# Nanobody mutations at the surface of a response regulatory domain

The starting design is a 118-residue nanobody that lays its three CDR loops and part of its framework against a largely helical face of the target, a response regulatory domain-containing protein from the Patescibacteria group. All structures and binding effects described here are computed, and none has been measured.

Target: MGAKKTASRKEGKGGANTLVLVVEDDKFLRDLMVQKLKREGFAVDEAMDGEEALKHAKEITPSIILLDLILPGIDGFEVLRQLKAEAKNANVPVIILSNLGQREDIEKGMSLGAADFLIKAHFTPGEIVAKVKSIVGG

Starting nanobody: QVQLQESGGGLVQAGGSLRLSCAASGYKFSKLVFGWYRQAPGKEREFVAAILTDGGTLYADSVKGRFTISRDNAKNTVYLQMNSLKPEDTAVYYCAALDPGYFATTYWGQGTQVTVSS

Predicted structure:
């Protein structure tokens, strides 16, 4: 019985009011993103596939979503489309995280309403935080 | 294809130190992100530490200040120096390697047992 998830942090270190949903099926990569975000003071929720991501976004409205394009089951483009089709999520910014750097993938993601696009292979601690902060403003 | 072999586990008294090694073979050692995970009986595998390709490190709160991850690209080896060990550190420790390429793939080692006696 672990289906229900609540924000795990009641008390923040600067910026903890901001809930980030991380959608990534690879455990190590997901844990890296979660650990870095928590170090920077964000509350973090996570999803391992597209179906879980859509469920979490229905239950809790995150401030921002980091969304992998390559997911088992429903792929990341379809997740993005469904998120933006729901009124409560239409204004939730989504940053695409992808190893795909092709122009067509970037264009498709942006046309579906993504706020930005990050290449996973170039993770720096400051870059992810800066993008999140630049979009959510706190 | 990356293969990982952990070593250096064993029995140690609380307060003691142990150094784990993870020998990596295969492709692109310097391009991989490495981490250590641990799994106690009946628990899920939990994150311990990671070292990025640029040398940056991340640690779980429970080990910060006590454990140090490092890498030696010349020897294709990743290390976990564990100091001030506690009985709650008892677990099987797994090395993980992440190829951050097009289809990010994590490779796992077979694990090495660390037992901390009181």
């Amino acid at each position: 019985m672990g289906a229900k998830k609540t924000a795990s942090r009641k008390e923040g270190k600067g910026g903890a009011n901001t809930l980030v949903l991380v959608v990534e099926d690879d455990k190590f990569l997901r844990d890296l993103m979660v650990q870095k975000l928590k170090r920077e003071g964000f509350a973090v929720d996570e999803a391992m596939d597209g179906e879980e991501a859509l469920k979490h976004a229905k239950e809790i409205t995150p401030s921002i979503i980091l969304l992998d394009l390559i997911l088992p089951g429903i792929d990341g483009f379809e997740v993005l489309r469904q998120l933006k089709a729901e009124a409560k999520n239409a204004n939730v910014p989504v940053i695409i995280l992808s190893n795909l750097g092709q122009r067509e993938d970037i264009e498709k993601g942006m046309s579906l309403g993504a706020a930005d696009f990050l290449i996973k292979a170039h993770f720096t601690p400051g870059e992810i935080v800066a993008k999140v902060k630049s979009i959510v403003g706190g | 294809q990356v293969q990982l072999q952990e070593s250096g586990g064993g029995l140690v008294q609380a307060g003691g130190s142990l150094r784990l090694s993870c020998a990596a073979s295969g492709y692109k050692f310097s391009k991989l992100v490495f981490g250590w995970y641990r799994q106690a009986p009946g628990k899920e595998r939990e994150f311990v530490a990671a070292i990025l390709t640029d040398g940056g490190t991340l640690y779980a709160d429970s080990v910060k200040g006590r454990f140090t991850i490092s890498r030696d690209n010349a020897k294709n080896t990743v290390y976990l120096q564990m100091n001030s060990l506690k009985p709650e550190d008892t677990a099987v420790y797994y090395c993980a390697a992440l190829d951050p390429g097009y289809f990010a793939t994590t490779y796992w080692g077979q694990g090495t047992q660390v037992t901390v006696s009181s």

Numbering runs sequentially along each chain, without an antibody scheme. Binder Val33, Tyr37, Ala50, Ala96, Leu98 and Thr106 gather around target Phe28, and framework Tyr37 and Phe47 meet target Asp31. CDR2 hydrogen-bonds to target Arg39, and CDR3 to target Asp26 and Asn99. Each round mutates the parent, the best design so far, and is compared with it.

(1) Val33→Thr + Leu58→Asn + Gly101→Leu + Thr106→Ser gives a far poorer predicted binder. In the parent, Val33 and Thr106 rest on target Phe28, and Leu58 on target Arg39. The variant cannot be placed reliably, so a cost from losing hydrophobic surface at 33 and 58 is only a possibility.

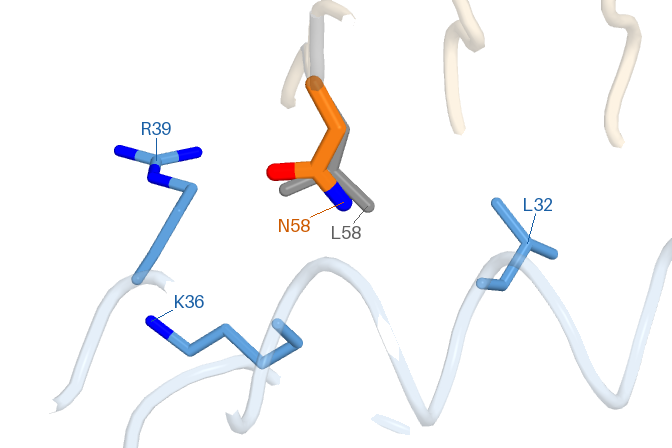
Leu58→Asn overlaid on the parent's pose near target Leu32, Lys36 and Arg39, with the old side chain gray, the new one orange and target residues blue. In every panel, a dashed line is a polar contact in that particular model; the text goes by what most predictions agree on, which may be fewer bonds.

(2) Gly35→Trp + Leu52→Met + Gly101→His is predicted to be strongly deleterious. No dependable model of the complex emerges. Gly35 lies just within reach of target Phe28, where an indole ring might crowd the surrounding binder residues.

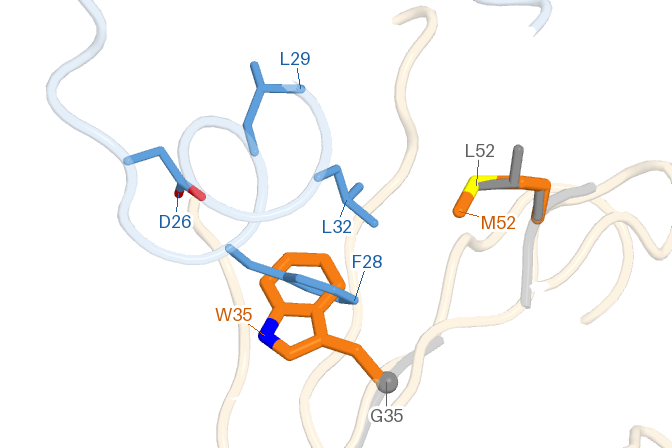
Leu52→Met and Gly35→Trp overlaid on the parent's pose, with target Phe28, Leu29 and Leu32.

(3) Pro100→Leu + Tyr102→Arg + Ala104→Gly yields a better predicted binder, which becomes the parent. Pro100 only grazes target Ala121, whereas Leu100 forms a backbone-to-backbone hydrogen bond with it and packs against target Leu29. Arg102 gives up the backbone bond from Tyr102 to target Asn99, and Gly104 stays peripheral. Removing a proline and adding a glycine may let the loop settle more easily.

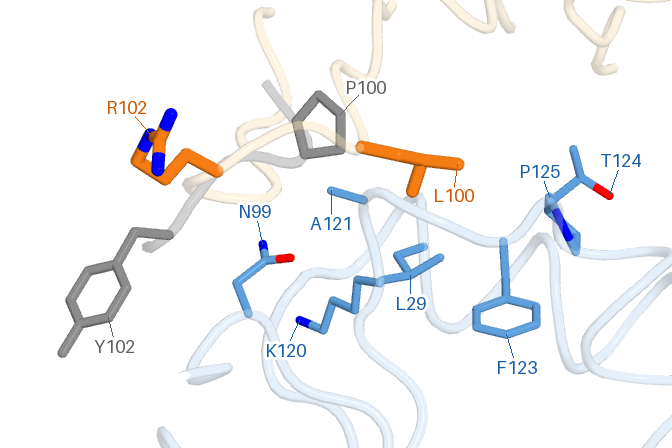
Pro100→Leu and Tyr102→Arg near target Leu29, Asn99 and Ala121.

(4) With Ala96→Met + Gly101→Met, the design is a much poorer predicted binder. In the parent, Ala96 sits against target Phe28 and the Gly101 backbone bonds to target Asn99. The new arrangement is uncertain, but methionine may be too long for the space beside that aromatic ring.

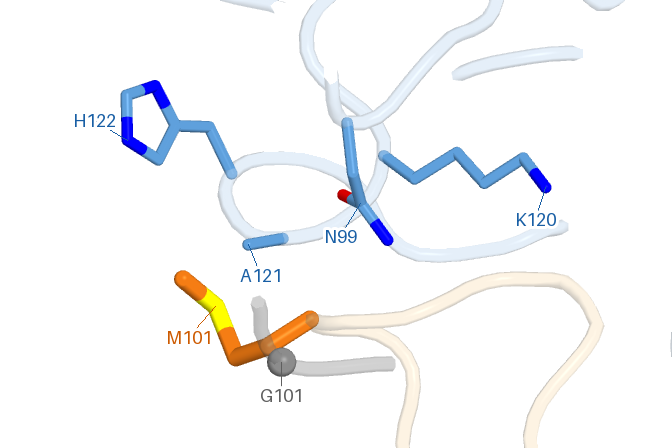
Gly101→Met overlaid on the parent's pose, with target Asn99, Lys120 and Ala121.

(5) Gly35→Arg + Thr106→Met is predicted to be highly deleterious. Its contacts cannot be assigned with confidence. Arginine would plausibly force bulk and charge against target Phe28, and methionine lacks the hydroxyl that Thr106 offers target Asp26.

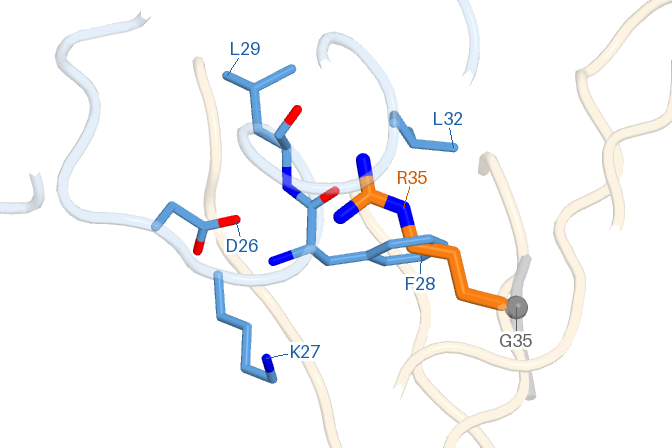
Gly35→Arg overlaid on the parent's pose, with target Asp26, Phe28 and Leu32.

(6) Val33→Ile + Leu58→Tyr + Phe103→Leu + Thr106→Ser is predicted to be beneficial, and all four mutations carry forward. Tyr58 extends along the helix, adding target Leu32 and Gln35 and a hydrogen bond to target Lys36. Ile33 reaches target Pro125, Leu103 settles against target Leu29 and Lys120, and Ser106 bonds to target Asp26 through both backbone and hydroxyl. Together, these gains appear to outweigh the lost backbone bonds of binder Leu100 and Gly101.

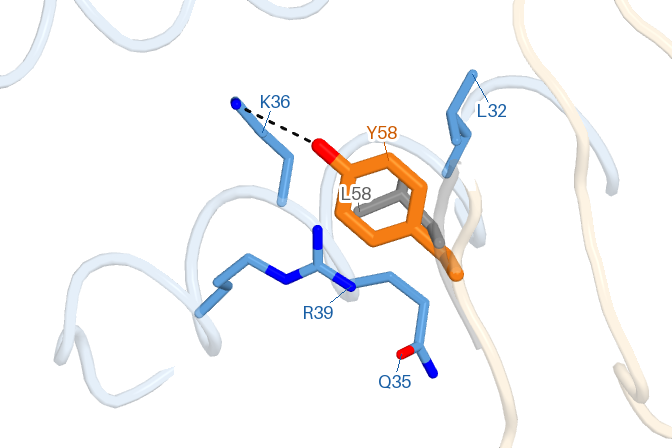
Leu58→Tyr beside target Leu32, Gln35, Lys36 and Arg39.

(7) Leu52→Glu + Gly101→Asp makes a better predicted binder and the next parent. Position 52 trades hydrophobic contact with target Leu32 for a salt bridge to target Lys36, and binder Leu103 gains target Pro125. Asp101, like the glycine, only brushes target Ala121. The charge pair is the likelier cause, although neither mutation is tested alone.

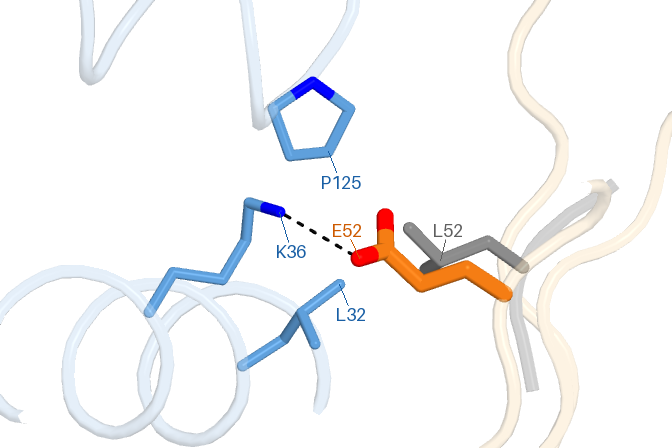
Leu52→Glu with target Leu32, Lys36 and Pro125.

(8) Leu98→Val + Leu103→Ile + Gly104→Ser is a far poorer predicted binder. Val98 keeps target Phe28 but loses target Leu29. Ile103 loses the packing on target Leu29, Lys120 and Pro125 and the backbone bond to target Asn99, while Ser104 makes little contact. The β-branched replacements seem unable to match leucine's reach.

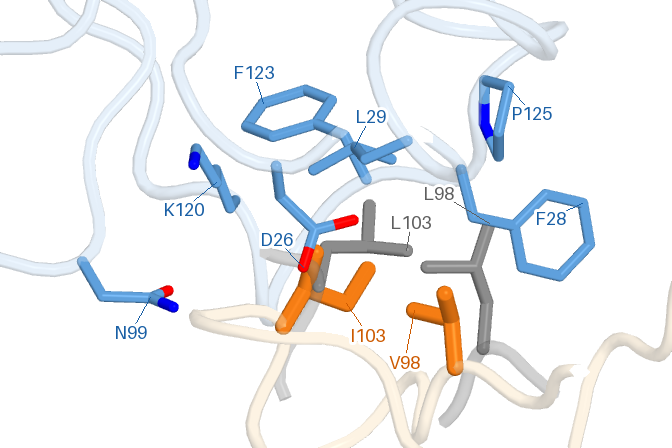
Leu103→Ile and Leu98→Val near target Phe28, Leu29, Lys120 and Pro125.

(9) For Phe34→Met + Leu98→Tyr + Gly104→His + Ser106→Lys, the predicted effect is strongly deleterious. Lys106 forms a salt bridge with target Asp26 in place of serine's hydrogen bonds, and His104 meets target Lys120. Positions 34 and 98 keep their partners, but binder Leu103 leaves target Leu29 and Pro125, perhaps displaced by its larger neighbours.

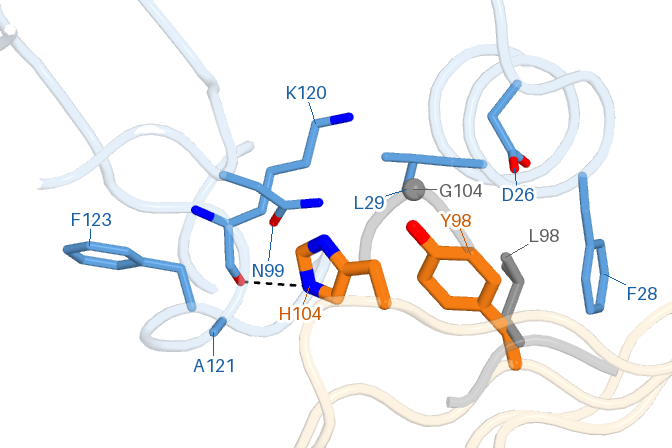
Leu98→Tyr and Gly104→His near target Phe28, Leu29 and Lys120.

(10) Gly35→Ile + Thr105→Arg produces a much poorer predicted binder. Ile35 and Ile33 gain packing on target Phe28 as binder Ala50 loses it, and Arg105 finds no lasting partner. Binder Leu103 also loses target Leu29, and Ser106 a hydrogen bond to target Asp26. Filling the space at 35 may shift how the whole binder sits.

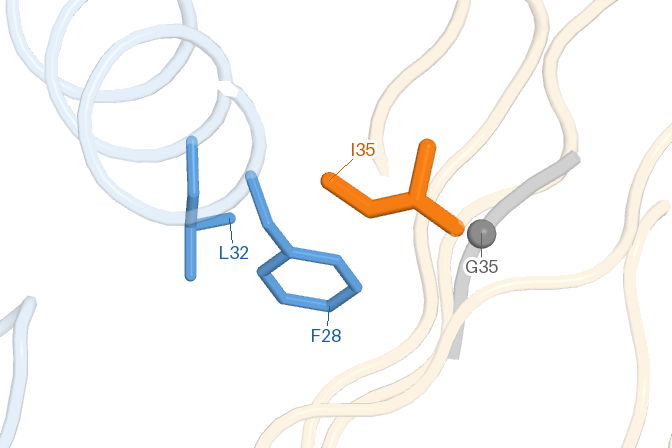
Gly35→Ile beside target Phe28 and Leu32.

(11) Ile33→Val + Phe34→Arg + Gly35→Leu + Leu100→Ile is predicted to be severely deleterious. No reliable docking geometry results. Leu35 may crowd target Phe28, and because position 34 usually faces the nanobody core, arginine there could disturb the fold.

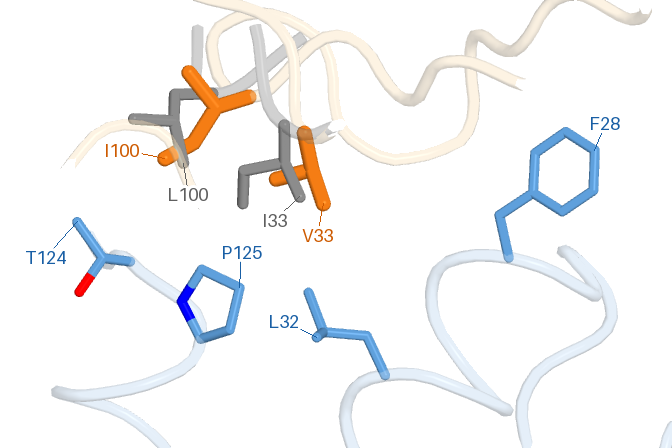
Ile33→Val and Leu100→Ile with target Phe28, Leu32, Thr124 and Pro125.

(12) Ile33→Trp + Leu98→Phe gives a far poorer predicted binder. Both aromatics retain the earlier contacts, and Phe98 adds target Asp26. Binder Leu103, however, gives up target Leu29, Lys120 and Pro125 for packing on target Asn99, suggesting that the added bulk pushes it off its patch.

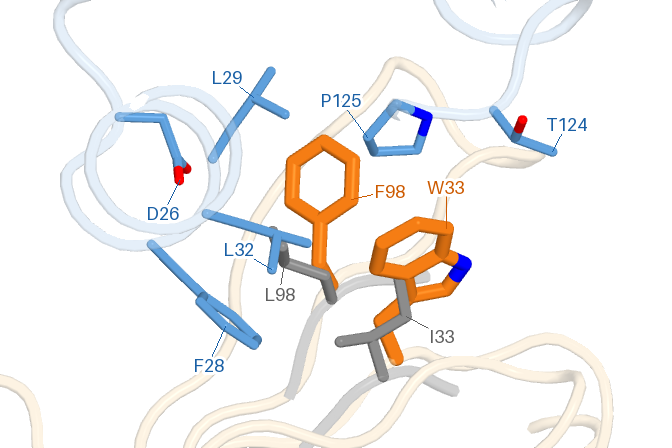
Leu98→Phe and Ile33→Trp near target Phe28, Leu29, Leu32 and Pro125.

(13) Gly56→Ile + Asp99→Lys + Leu100→Asp + Thr105→Ser is predicted to be beneficial, and the set is kept. Asp100 lies against target Thr124, a polar neighbour that may suit it, and binder Ser106 regains target Phe28, although Tyr58 loses its hydrogen bond to target Lys36. Binder Ile56 and Ser105 make only glancing contact, and Lys99 has no stable partner. These small shifts do not clearly explain the gain.

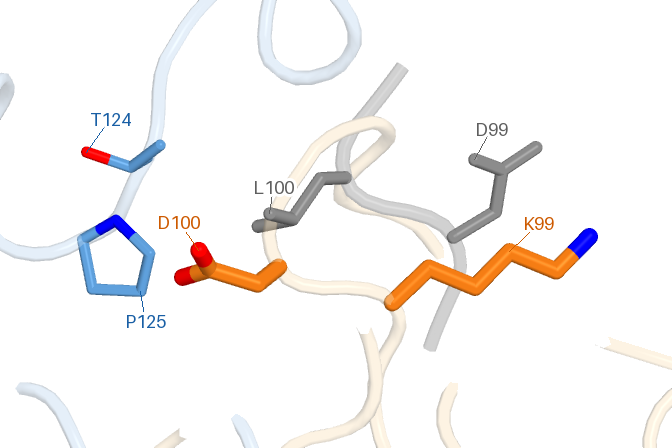
Leu100→Asp and Asp99→Lys with target Thr124 and Pro125.

(14) With Leu98→Gln + Asp101→Met + Leu103→Met + Ser105→His, the nanobody is a much poorer predicted binder. Met101 reaches target Leu29, Met33 and Pro125, but Met103 keeps only its backbone bond, and binder Ile33, Glu52 and Asp100 each lose packing. His105 remains marginal, while Gln98 places a polar amide against target Phe28 and Leu29. The new contacts at 101 apparently cannot replace those of the leucines.

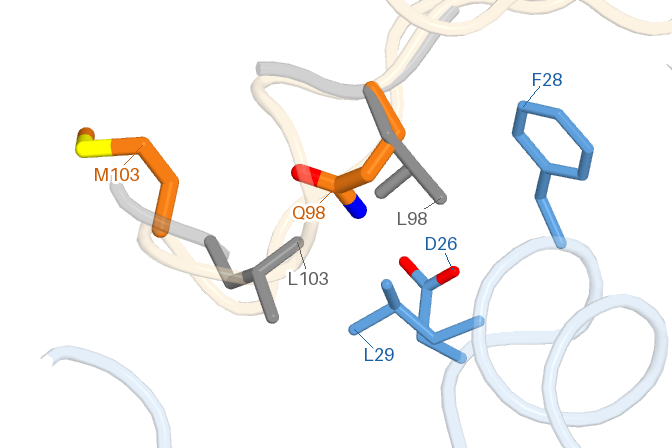
Leu103→Met and Leu98→Gln near target Asp26, Phe28 and Leu29, with the parent overlaid on the variant's pose.

(15) Ile56→Gly + Thr57→Ser is predicted to be roughly neutral, and the parent stays. Position 56 loses only a light touch on target Arg39. Position 57 bonds to that arginine through its backbone, which probably explains why serine serves about as well.

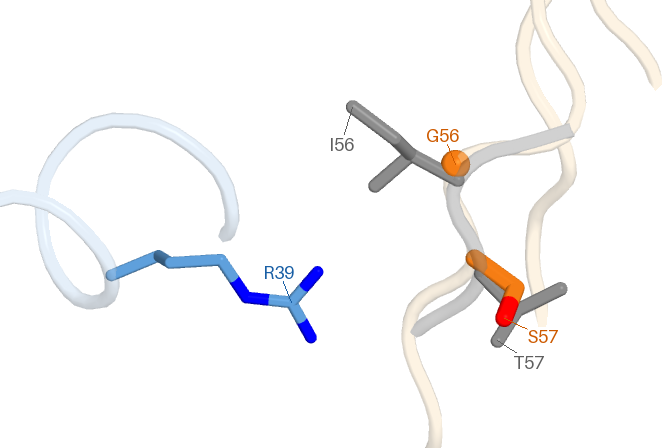
Thr57→Ser and Ile56→Gly beside target Arg39.

(16) Gly35→Asn + Ser105→Thr is a poorer predicted binder. Asn35 contacts target Phe28 and binder Tyr37 gains a bond to the backbone of target Lys27, but binder Ala50, Tyr58 and Leu103 lose target Phe28, Leu32 and Leu29, respectively. Contact at 105 is unchanged, which points to crowding at 35, as in round 10.

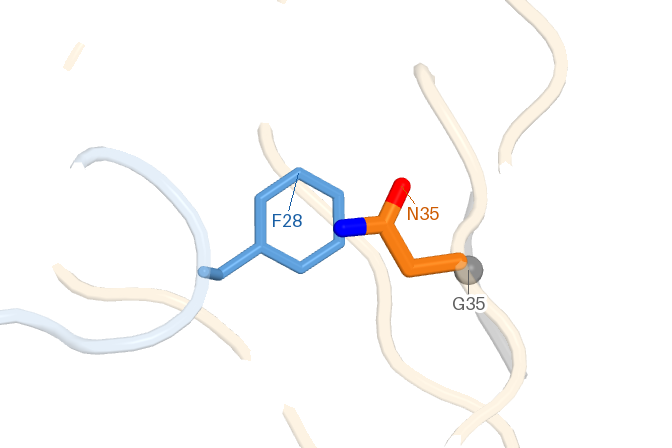
Gly35→Asn beside target Phe28.

The best design is that of round 13, which also carries the mutations of rounds 3, 6 and 7, with Asp100 superseding Leu100. It is a far better predicted binder than the start, and its interface is modelled with confidence.

Final nanobody: QVQLQESGGGLVQAGGSLRLSCAASGYKFSKLIFGWYRQAPGKEREFVAAIETDGITYYADSVKGRFTISRDNAKNTVYLQMNSLKPEDTAVYYCAALKDDRLGSSYWGQGTQVTVSS

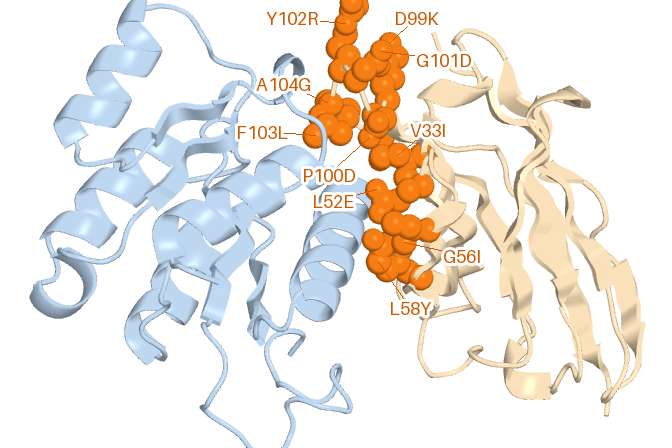
The final complex, with the target pale blue, the binder pale orange and side chains that differ from the start as orange spheres.

For this target, the predictions favor a binder that leaves room for target Phe28, with small residues at 35, 50 and 96 flanked by Tyr37 and Leu98. They favor Ile33 and Leu103 over the patch formed by target Leu29, Leu32 and Pro125. At the polar edges, they favor an acid at 52 facing target Lys36, tyrosine at 58 along the helix, and a small hydroxyl side chain at 106 for target Asp26. Positions 56 and 57 appear tolerant.

Since mutations always come in groups, these individual preferences are inferences. Still, every variant that replaces binder Gly35, Leu98 or Leu103 is a poorer predicted binder, so the changes to avoid are those that fill the space at 35, exchange either leucine, or add contacts at the cost of dislodging Leu103.